The starting design was a 120-residue nanobody modelled against a DUF433 domain-containing protein from Halobacteria, where it sat across a largely helical surface and a short loop. Every structure described here, like every gain, loss or lack of change, was computed rather than measured.

Target sequence: MATQQYRIVSAEDSDIHEEPHIEGSRVTVRDVHGRVEQRGLAPERVAERYNLDIANVYEALAYYHNNPEEMRRVEKRHDRAAAEARERSSLTPPES

Starting nanobody: QVQLQESGGGLVQPGGSLRLSCAASGFTISSSILYWVRQAPEKGLEWVSTIIPAINRTYYKDSVKGRFTVSRDNAKNTLYLQMNSLKPEDAAQYYCAALVFSGDYGTMYRGQGTQVTVSS

The predicted pose of the binder on its target:
């Protein structure tokens, strides 16, 4: 049985908005967690959709749960960005 | 029909131990992603542990590492949470949850929970 290393680049080491991601890919830990655990997409489907090894998908899910403080900071950053985008949109008169 | 049933909760003194069980039916636990979560009064759900049987790995919230241990009995389709060195902050309603896949999509199921009370 071959031992494989499925590496996650930590937020500290990441060039992708300071959030953890699969090594060699721009797919983030948050991307994988969101698709599987929030949207319910099967891990095999995520792997196929994003051209990842299934082990990468599971390692990203594991990383999310193993690093709750780091992931909480990542999620807060995204929530802030989304709120700011909504604020800009709400300053534009709605068409309806 | 997917069901999860927790048991094993109770009243225990600080430093004590409890073993929770989560009996699953309607799906095979080894083909899902499993969780232990808990909820204390006036708080939201708090993640405790994630179990990924496909890679035989279990992950724990930092504050419970070394005190809580998950195990499985595949023949009984049952997940266990051994809780040792219990603290007042561990008191909560404990739930097991499973993300059960059917084809490309899964549904999250959660049991009714079992109450763990820690007091002197």
């Amino acid at each position: 049985m071959a031992t494989q290393q499925y590496r996650i680049v930590s937020a500290e080491d990441s060039d992708i908005h300071e959030e953890p991601h699969i090594e060699g890919s721009r797919v983030t830990v948050r991307d994988v967690h969101g698709r599987v655990e929030q949207r319910g997409l099967a891990p095999e489907r995520v792997a196929e959709r994003y051209n990842l090894d299934i082990a990468n998908v599971y390692e990203a899910l594991a990383y999310y749960h193993n690093n709750p403080e780091e992931m909480r900071r990542v999620e807060k950053r995204h929530d802030r960005a989304a709120a700011e985008a909504r604020e800009r949109s709400s300053l534009t008169p709605p068409e309806s | 029909q997917v069901q999860l049933q927790e048991s094993g909760g109770g009243l225990v003194q600080p430093g004590g131990s409890l073993r929770l069980s989560c009996a699953a039916s309607g799906f095979t636990i080894s083909s899902s992603i499993l969780y232990w979560v808990r909820q204390a009064p006036e708080k939201g759900l708090e993640w405790v542990s994630t179990i990924i049987p496909a890679i035989n790995r279990t992950y724990y919230k930092d504050s419970v590492k070394g005190r809580f241990t998950v195990s499985r009995d595949n023949a009984k389709n049952t997940l266990y949470l051994q809780m040792n060195s219990l603290k007042p902050e561990d008191a909560a309603q404990y739930y097991c949850a499973a993300l059960v896949f059917s084809g490309d999509y899964g549904t999250m199921y959660r049991g009714q929970g079992t109450q763990v009370t820690v007091s002197s």

Numbering runs sequentially along each chain, without an antibody scheme. CDR3 lay along the target loop from Gly40 to Ala42, pairing backbone to backbone. CDR2 covered the target helix from Tyr58 to Asn66, and CDR1 reached target Glu37. Each round made substitutions in the nanobody's parent sequence, meaning the best design up to that point.

## Round 1: R57S and D104L

Arg57 in CDR2 formed a salt bridge with target Glu59. Asp104 in CDR3 formed another with target Arg45, while its backbone hydrogen-bonded to that of Ala42. Replacing both was predicted to diminish binding. The variant could not be placed reliably, so the loss of two charge pairs was only a plausible explanation.

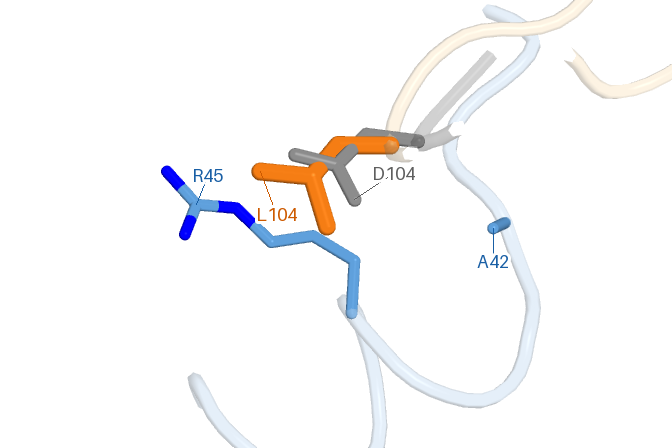
D104L beside target Ala42 and Arg45, with the old side chain gray, the new one orange and target residues blue. Each close-up shows one of several predicted models, with close polar atoms joined by dashes; a bond that most other predictions lack is treated as absent in the text.

## Round 2: I52V and T58A

These substitutions shortened two CDR2 side chains: Ile52, which rested on target Tyr58, and Thr58, which had no consistent partner. The result was a far better predicted binder and became the parent sequence.

Val52 still met target Tyr58 and Ala58 stayed unengaged, but the nanobody shifted. Its Ile33 now reached target Pro43 and Tyr58, and framework Trp47 reached target Asn66, while its Thr50 and Ala54 left target His65 and Tyr58, respectively. The new seating probably accounted for the gain, though neither substitution could be credited alone.

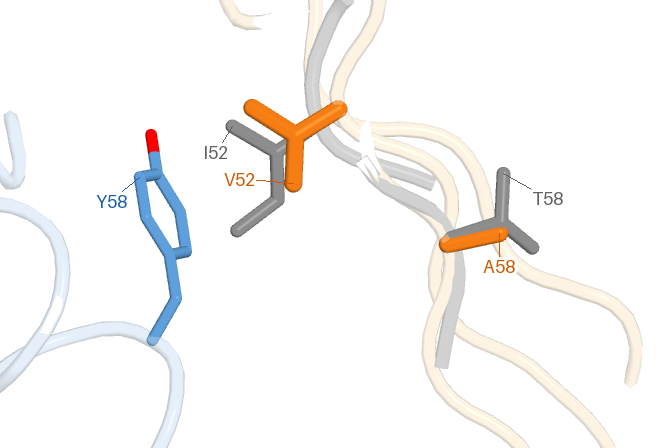
I52V and T58A near target Tyr58, with the old binder laid onto the new pose.

## Round 3: Y35N and Y105H

Tyr35 in CDR1 lay against target Glu37 and hydrogen-bonded to it, while Tyr105 in CDR3 leaned on target Leu41. With both exchanged, the nanobody was much less likely to bind, by the model. No dependable pose emerged. Asparagine may have been too short to reach the glutamate, and histidine too polar to suit the leucine.

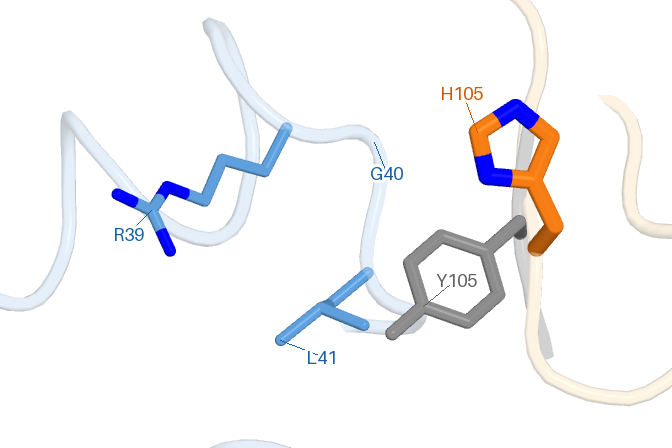
Y105H beside target Arg39, Gly40 and Leu41.

## Round 4: V52I and D104W

V52I restored the isoleucine against target Tyr58, and D104W replaced the aspartate paired with target Arg45. The combination was predicted to be strongly deleterious.

Trp104 kept the backbone hydrogen bond and lay against the arginine, but could make no salt bridge. Ile52 added a contact with target Leu61, and the pose shifted, reversing the contact gains and losses of round 2. Either the missing charge or the reseating could have been responsible.

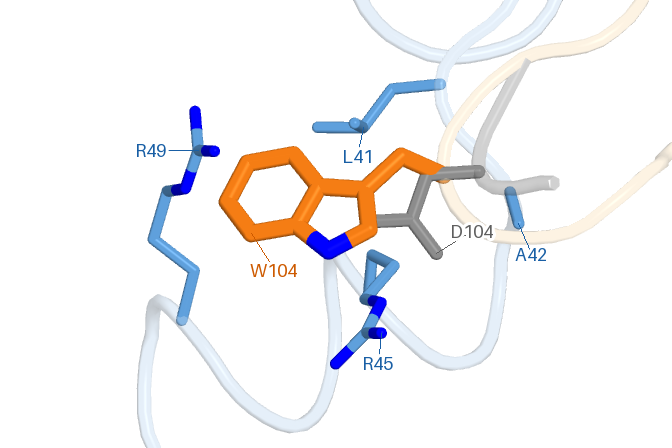
D104W among target Leu41, Ala42, Arg45 and Arg49.

## Round 5: Y59F and F101M

Tyr59 in CDR2 lay across target Tyr58, Glu59 and Ala62, and Phe101 in CDR3 covered target Ala42 and Pro43. The double variant was predicted to bind much more weakly.

Phe59 retained the same neighbours, whereas Met101 lost the proline. Aromatic rings stack well on proline, which pointed toward position 101, although a cost from losing the tyrosine hydroxyl could not be excluded.

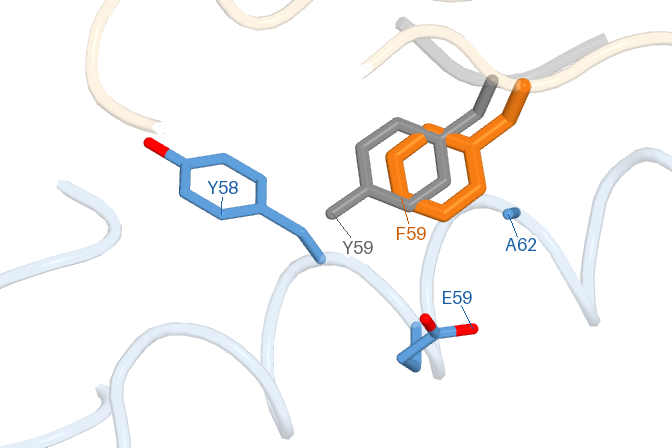
Y59F against target Tyr58, Glu59 and Ala62.

## Round 6: D104N

This substitution turned the carboxylate facing target Arg45 into a neutral amide of nearly the same shape. It was predicted to diminish binding sharply.

Asn104 preserved the backbone bond to target Ala42 and still touched Arg45. Only the salt bridge disappeared, which suggested that the negative charge itself mattered.

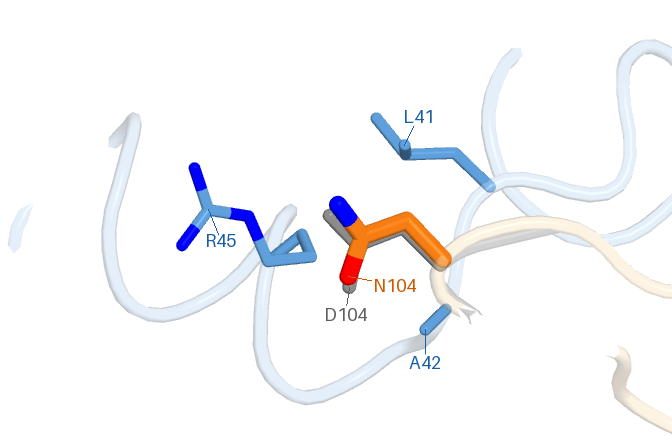
D104N with target Leu41, Ala42 and Arg45.

## Round 7: D104F and Y105W

Larger side chains replaced the nanobody's Asp104, the partner of target Arg45, and Tyr105, the partner of target Leu41. This gave a poorer predicted binder.

Phe104 lost the salt bridge but kept its other contacts, while Trp105 spread over target Arg39, Gly40 and Leu41. The broader packing may have partly offset the missing charge, since the penalty was milder than for D104N.

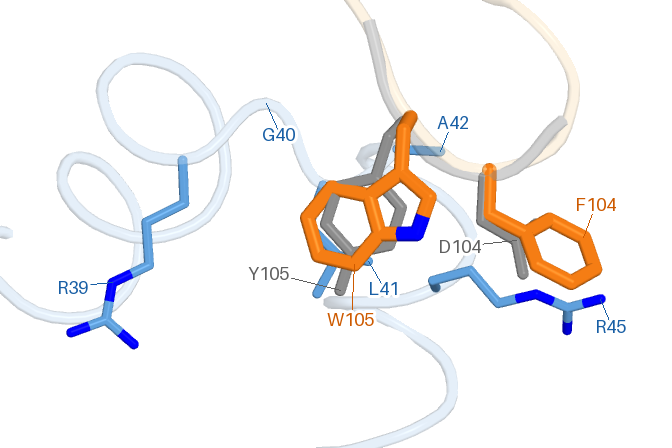
D104F and Y105W alongside target Arg39 to Ala42 and Arg45.

## Round 8: F101N

The nanobody's Phe101, whose ring covered target Ala42 and Pro43, became asparagine. By the model, binding was far less likely. The complex was too uncertain to read contacts from, but a small polar amide would be a poor cover for this nonpolar patch, consistent with the suspicion raised in round 5.

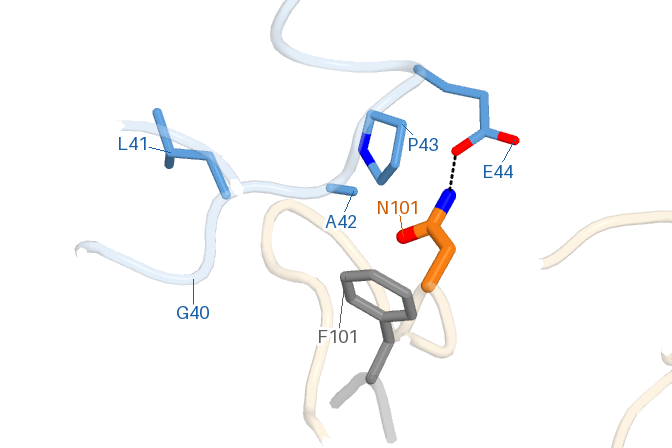
F101N beside the target stretch from Gly40 to Glu44.

## Round 9: Y35H and Y105A

The nanobody tyrosines that met target Glu37 and Leu41 became histidine and alanine, respectively. A much poorer predicted binder resulted, with no trustworthy placement. As in round 3, at least one tyrosine appeared important, but changing them together concealed which.

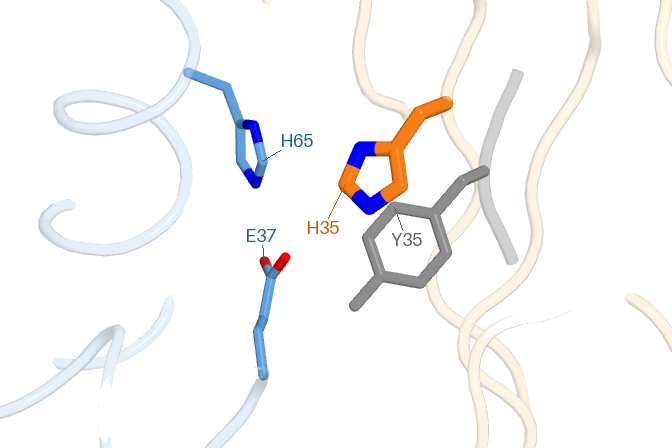
Y35H near target Glu37 and His65.

## Round 10: L99K and D104Y

Leu99 in CDR3, which only grazed target Val36, became lysine, and Asp104, opposite target Arg45, became tyrosine. The pair was predicted to be highly deleterious, and the model settled on no convincing arrangement. Removing the aspartate could have sufficed, so little could be inferred about the lysine.

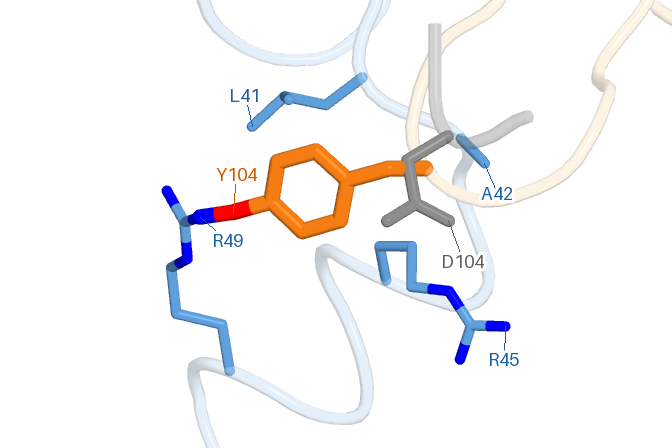
D104Y among target Leu41, Ala42, Arg45 and Arg49.

## Round 11: L99M

In the parent sequence, still that of round 2, methionine replaced the leucine brushing target Val36. This was predicted to boost binding and was carried forward.

Met99 settled against target Gly40. Its longer, unbranched side chain probably reached a surface that leucine could not, while remaining nonpolar.

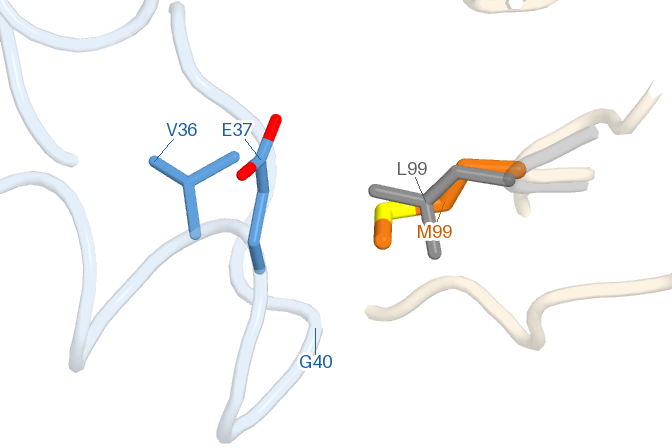
L99M with target Val36, Glu37 and Gly40.

## Round 12: A54K and I55T

In CDR2, Ala54 had no persistent target contact, and Ile55 rested on target Tyr58. The variant was predicted to bind more tightly and became the parent sequence.

Neither Lys54 nor Thr55 engaged the target steadily. Elsewhere, the nanobody's Pro53 gained target Tyr58 and Met99 gained target Glu37, while framework Asp62 stopped packing against target Asn66. A small loop adjustment may have helped, but the contacts offered no direct explanation.

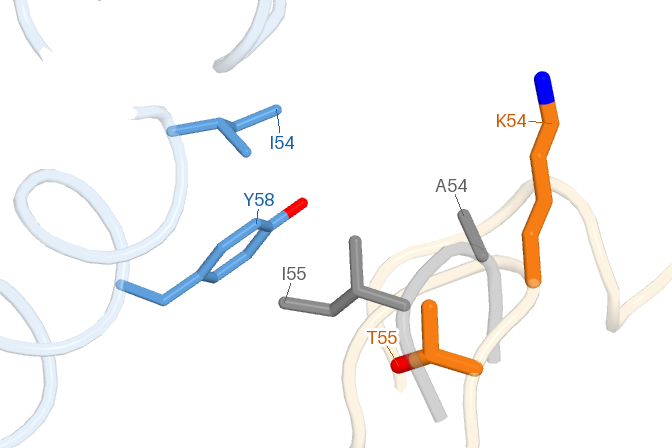
A54K and I55T near target Ile54 and Tyr58.

## Round 13: M99R

The nanobody's Met99, now lying against target Glu37 and Gly40, was exchanged for arginine. Predicted binding weakened.

Arg99 made a salt bridge with target Glu37 and a hydrogen bond to its backbone, but left Gly40. The nanobody's Tyr35 also lost its packing against that glutamate, and Pro53 left target Tyr58. The new polar bonds apparently did not repay the disturbed packing and the cost of taking a charge out of water.

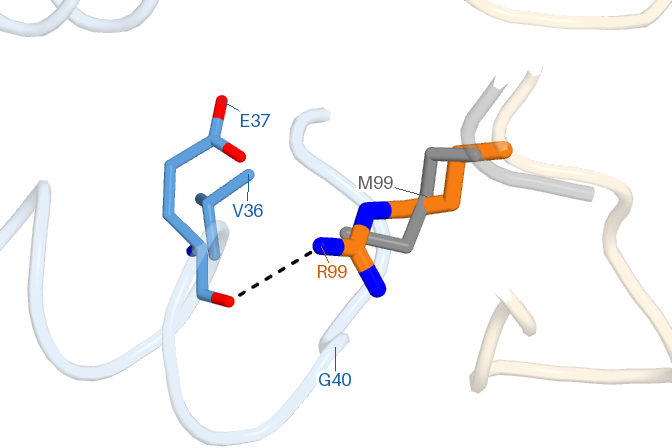
M99R with target Val36, Glu37 and Gly40.

## Round 14: I33N and G106K

Ile33 in CDR1 bridged target Pro43 and Tyr58, and Gly106 in CDR3 shared a backbone hydrogen bond with target Gly40. Substituting both was predicted to diminish binding greatly.

The variant's position on the target was unresolved. Asparagine may have spoiled a hydrophobic contact, or lysine may have crowded the closely paired backbones.

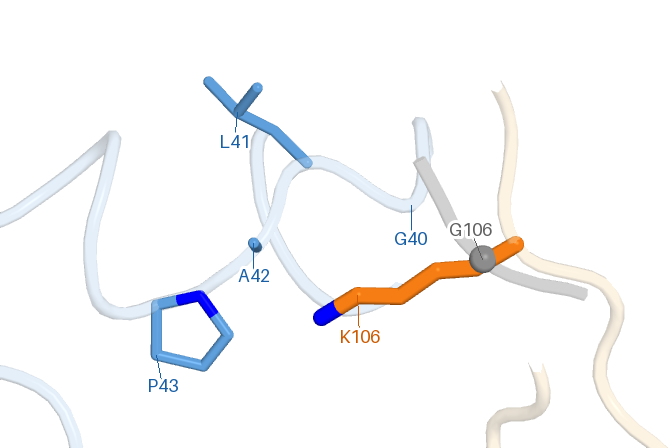
G106K beside target Gly40 to Pro43, with the variant laid onto the earlier design's pose.

## Round 15: I33L and P53I

The nanobody's Ile33 and Pro53 both touched target Tyr58, with Ile33 also reaching target Pro43. Their replacement produced a far poorer predicted binder.

Leu33 held the tyrosine but lost the proline, and Ile53 found no stable partner. A new salt bridge from the nanobody's Lys54 to target Glu44 did not compensate. Altered branching at position 33 or the loss of proline's rigidity at 53 may have loosened the fit.

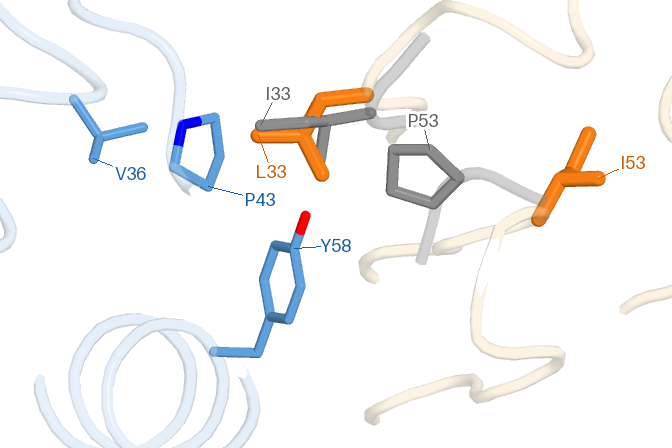
I33L and P53I with target Val36, Pro43 and Tyr58.

## Round 16: V52I

The nanobody's Val52, against target Tyr58, returned to isoleucine with no accompanying substitution. The change was predicted to be neutral, and the parent sequence kept valine.

Ile52 met the same tyrosine, while the nanobody's Arg57 gained a salt bridge with target Glu59 and Trp47 lost target Ala62. Either side chain seemed acceptable in this background, which cautioned against crediting valine alone in round 2 and made D104W the likelier liability in round 4.

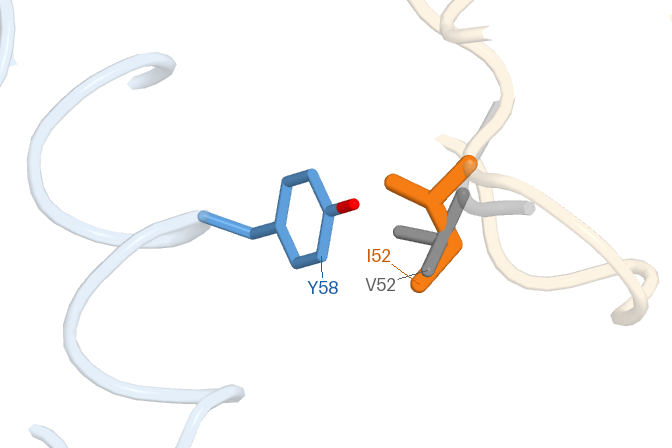
V52I against target Tyr58.

## The final design

The best design was that of round 12, a far better predicted binder than the start, with a confidently modelled interface. It carried I52V, A54K, I55T, T58A and L99M.

Final nanobody: QVQLQESGGGLVQPGGSLRLSCAASGFTISSSILYWVRQAPEKGLEWVSTIVPKTNRAYYKDSVKGRFTVSRDNAKNTLYLQMNSLKPEDAAQYYCAAMVFSGDYGTMYRGQGTQVTVSS

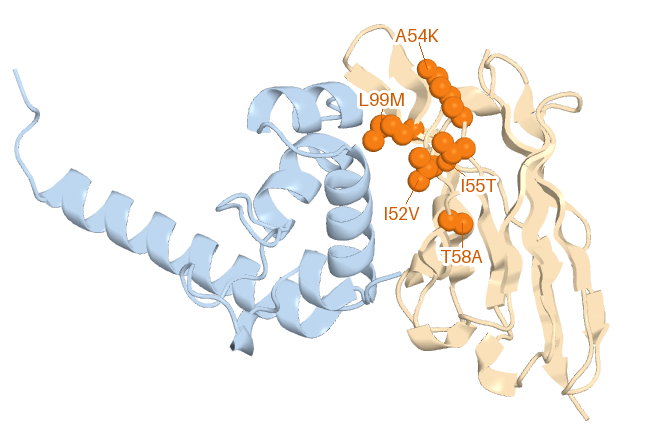
The whole final complex, with the target pale blue, the binder pale orange and side chains that differ from the start as orange spheres.

Along the target loop, the predictions favored a CDR3 whose backbone paired with target Gly40 and Ala42 through Gly106 and Asp104. The clearest side-chain preferences were a negative charge at binder position 104 for target Arg45, an aromatic ring at 101 for target Ala42 and Pro43, and a flexible, nonpolar methionine at 99 for target Glu37 and Gly40.

Paired substitutions gave less specific support for keeping the binder's Tyr35 on target Glu37 and Tyr105 on target Leu41. Around target Tyr58, the favored design gathered the binder's Ile33, Pro53, Tyr59 and a branched aliphatic residue at 52. Its framework also contributed contacts that were never varied: Trp47 against target Ala62 and His65, and backbone hydrogen bonds from Tyr60 and Asp62 to target Asn66.

The predictions disfavored neutralizing binder position 104, exchanging interface aromatics for small or polar residues, and giving up close packing for a new salt bridge.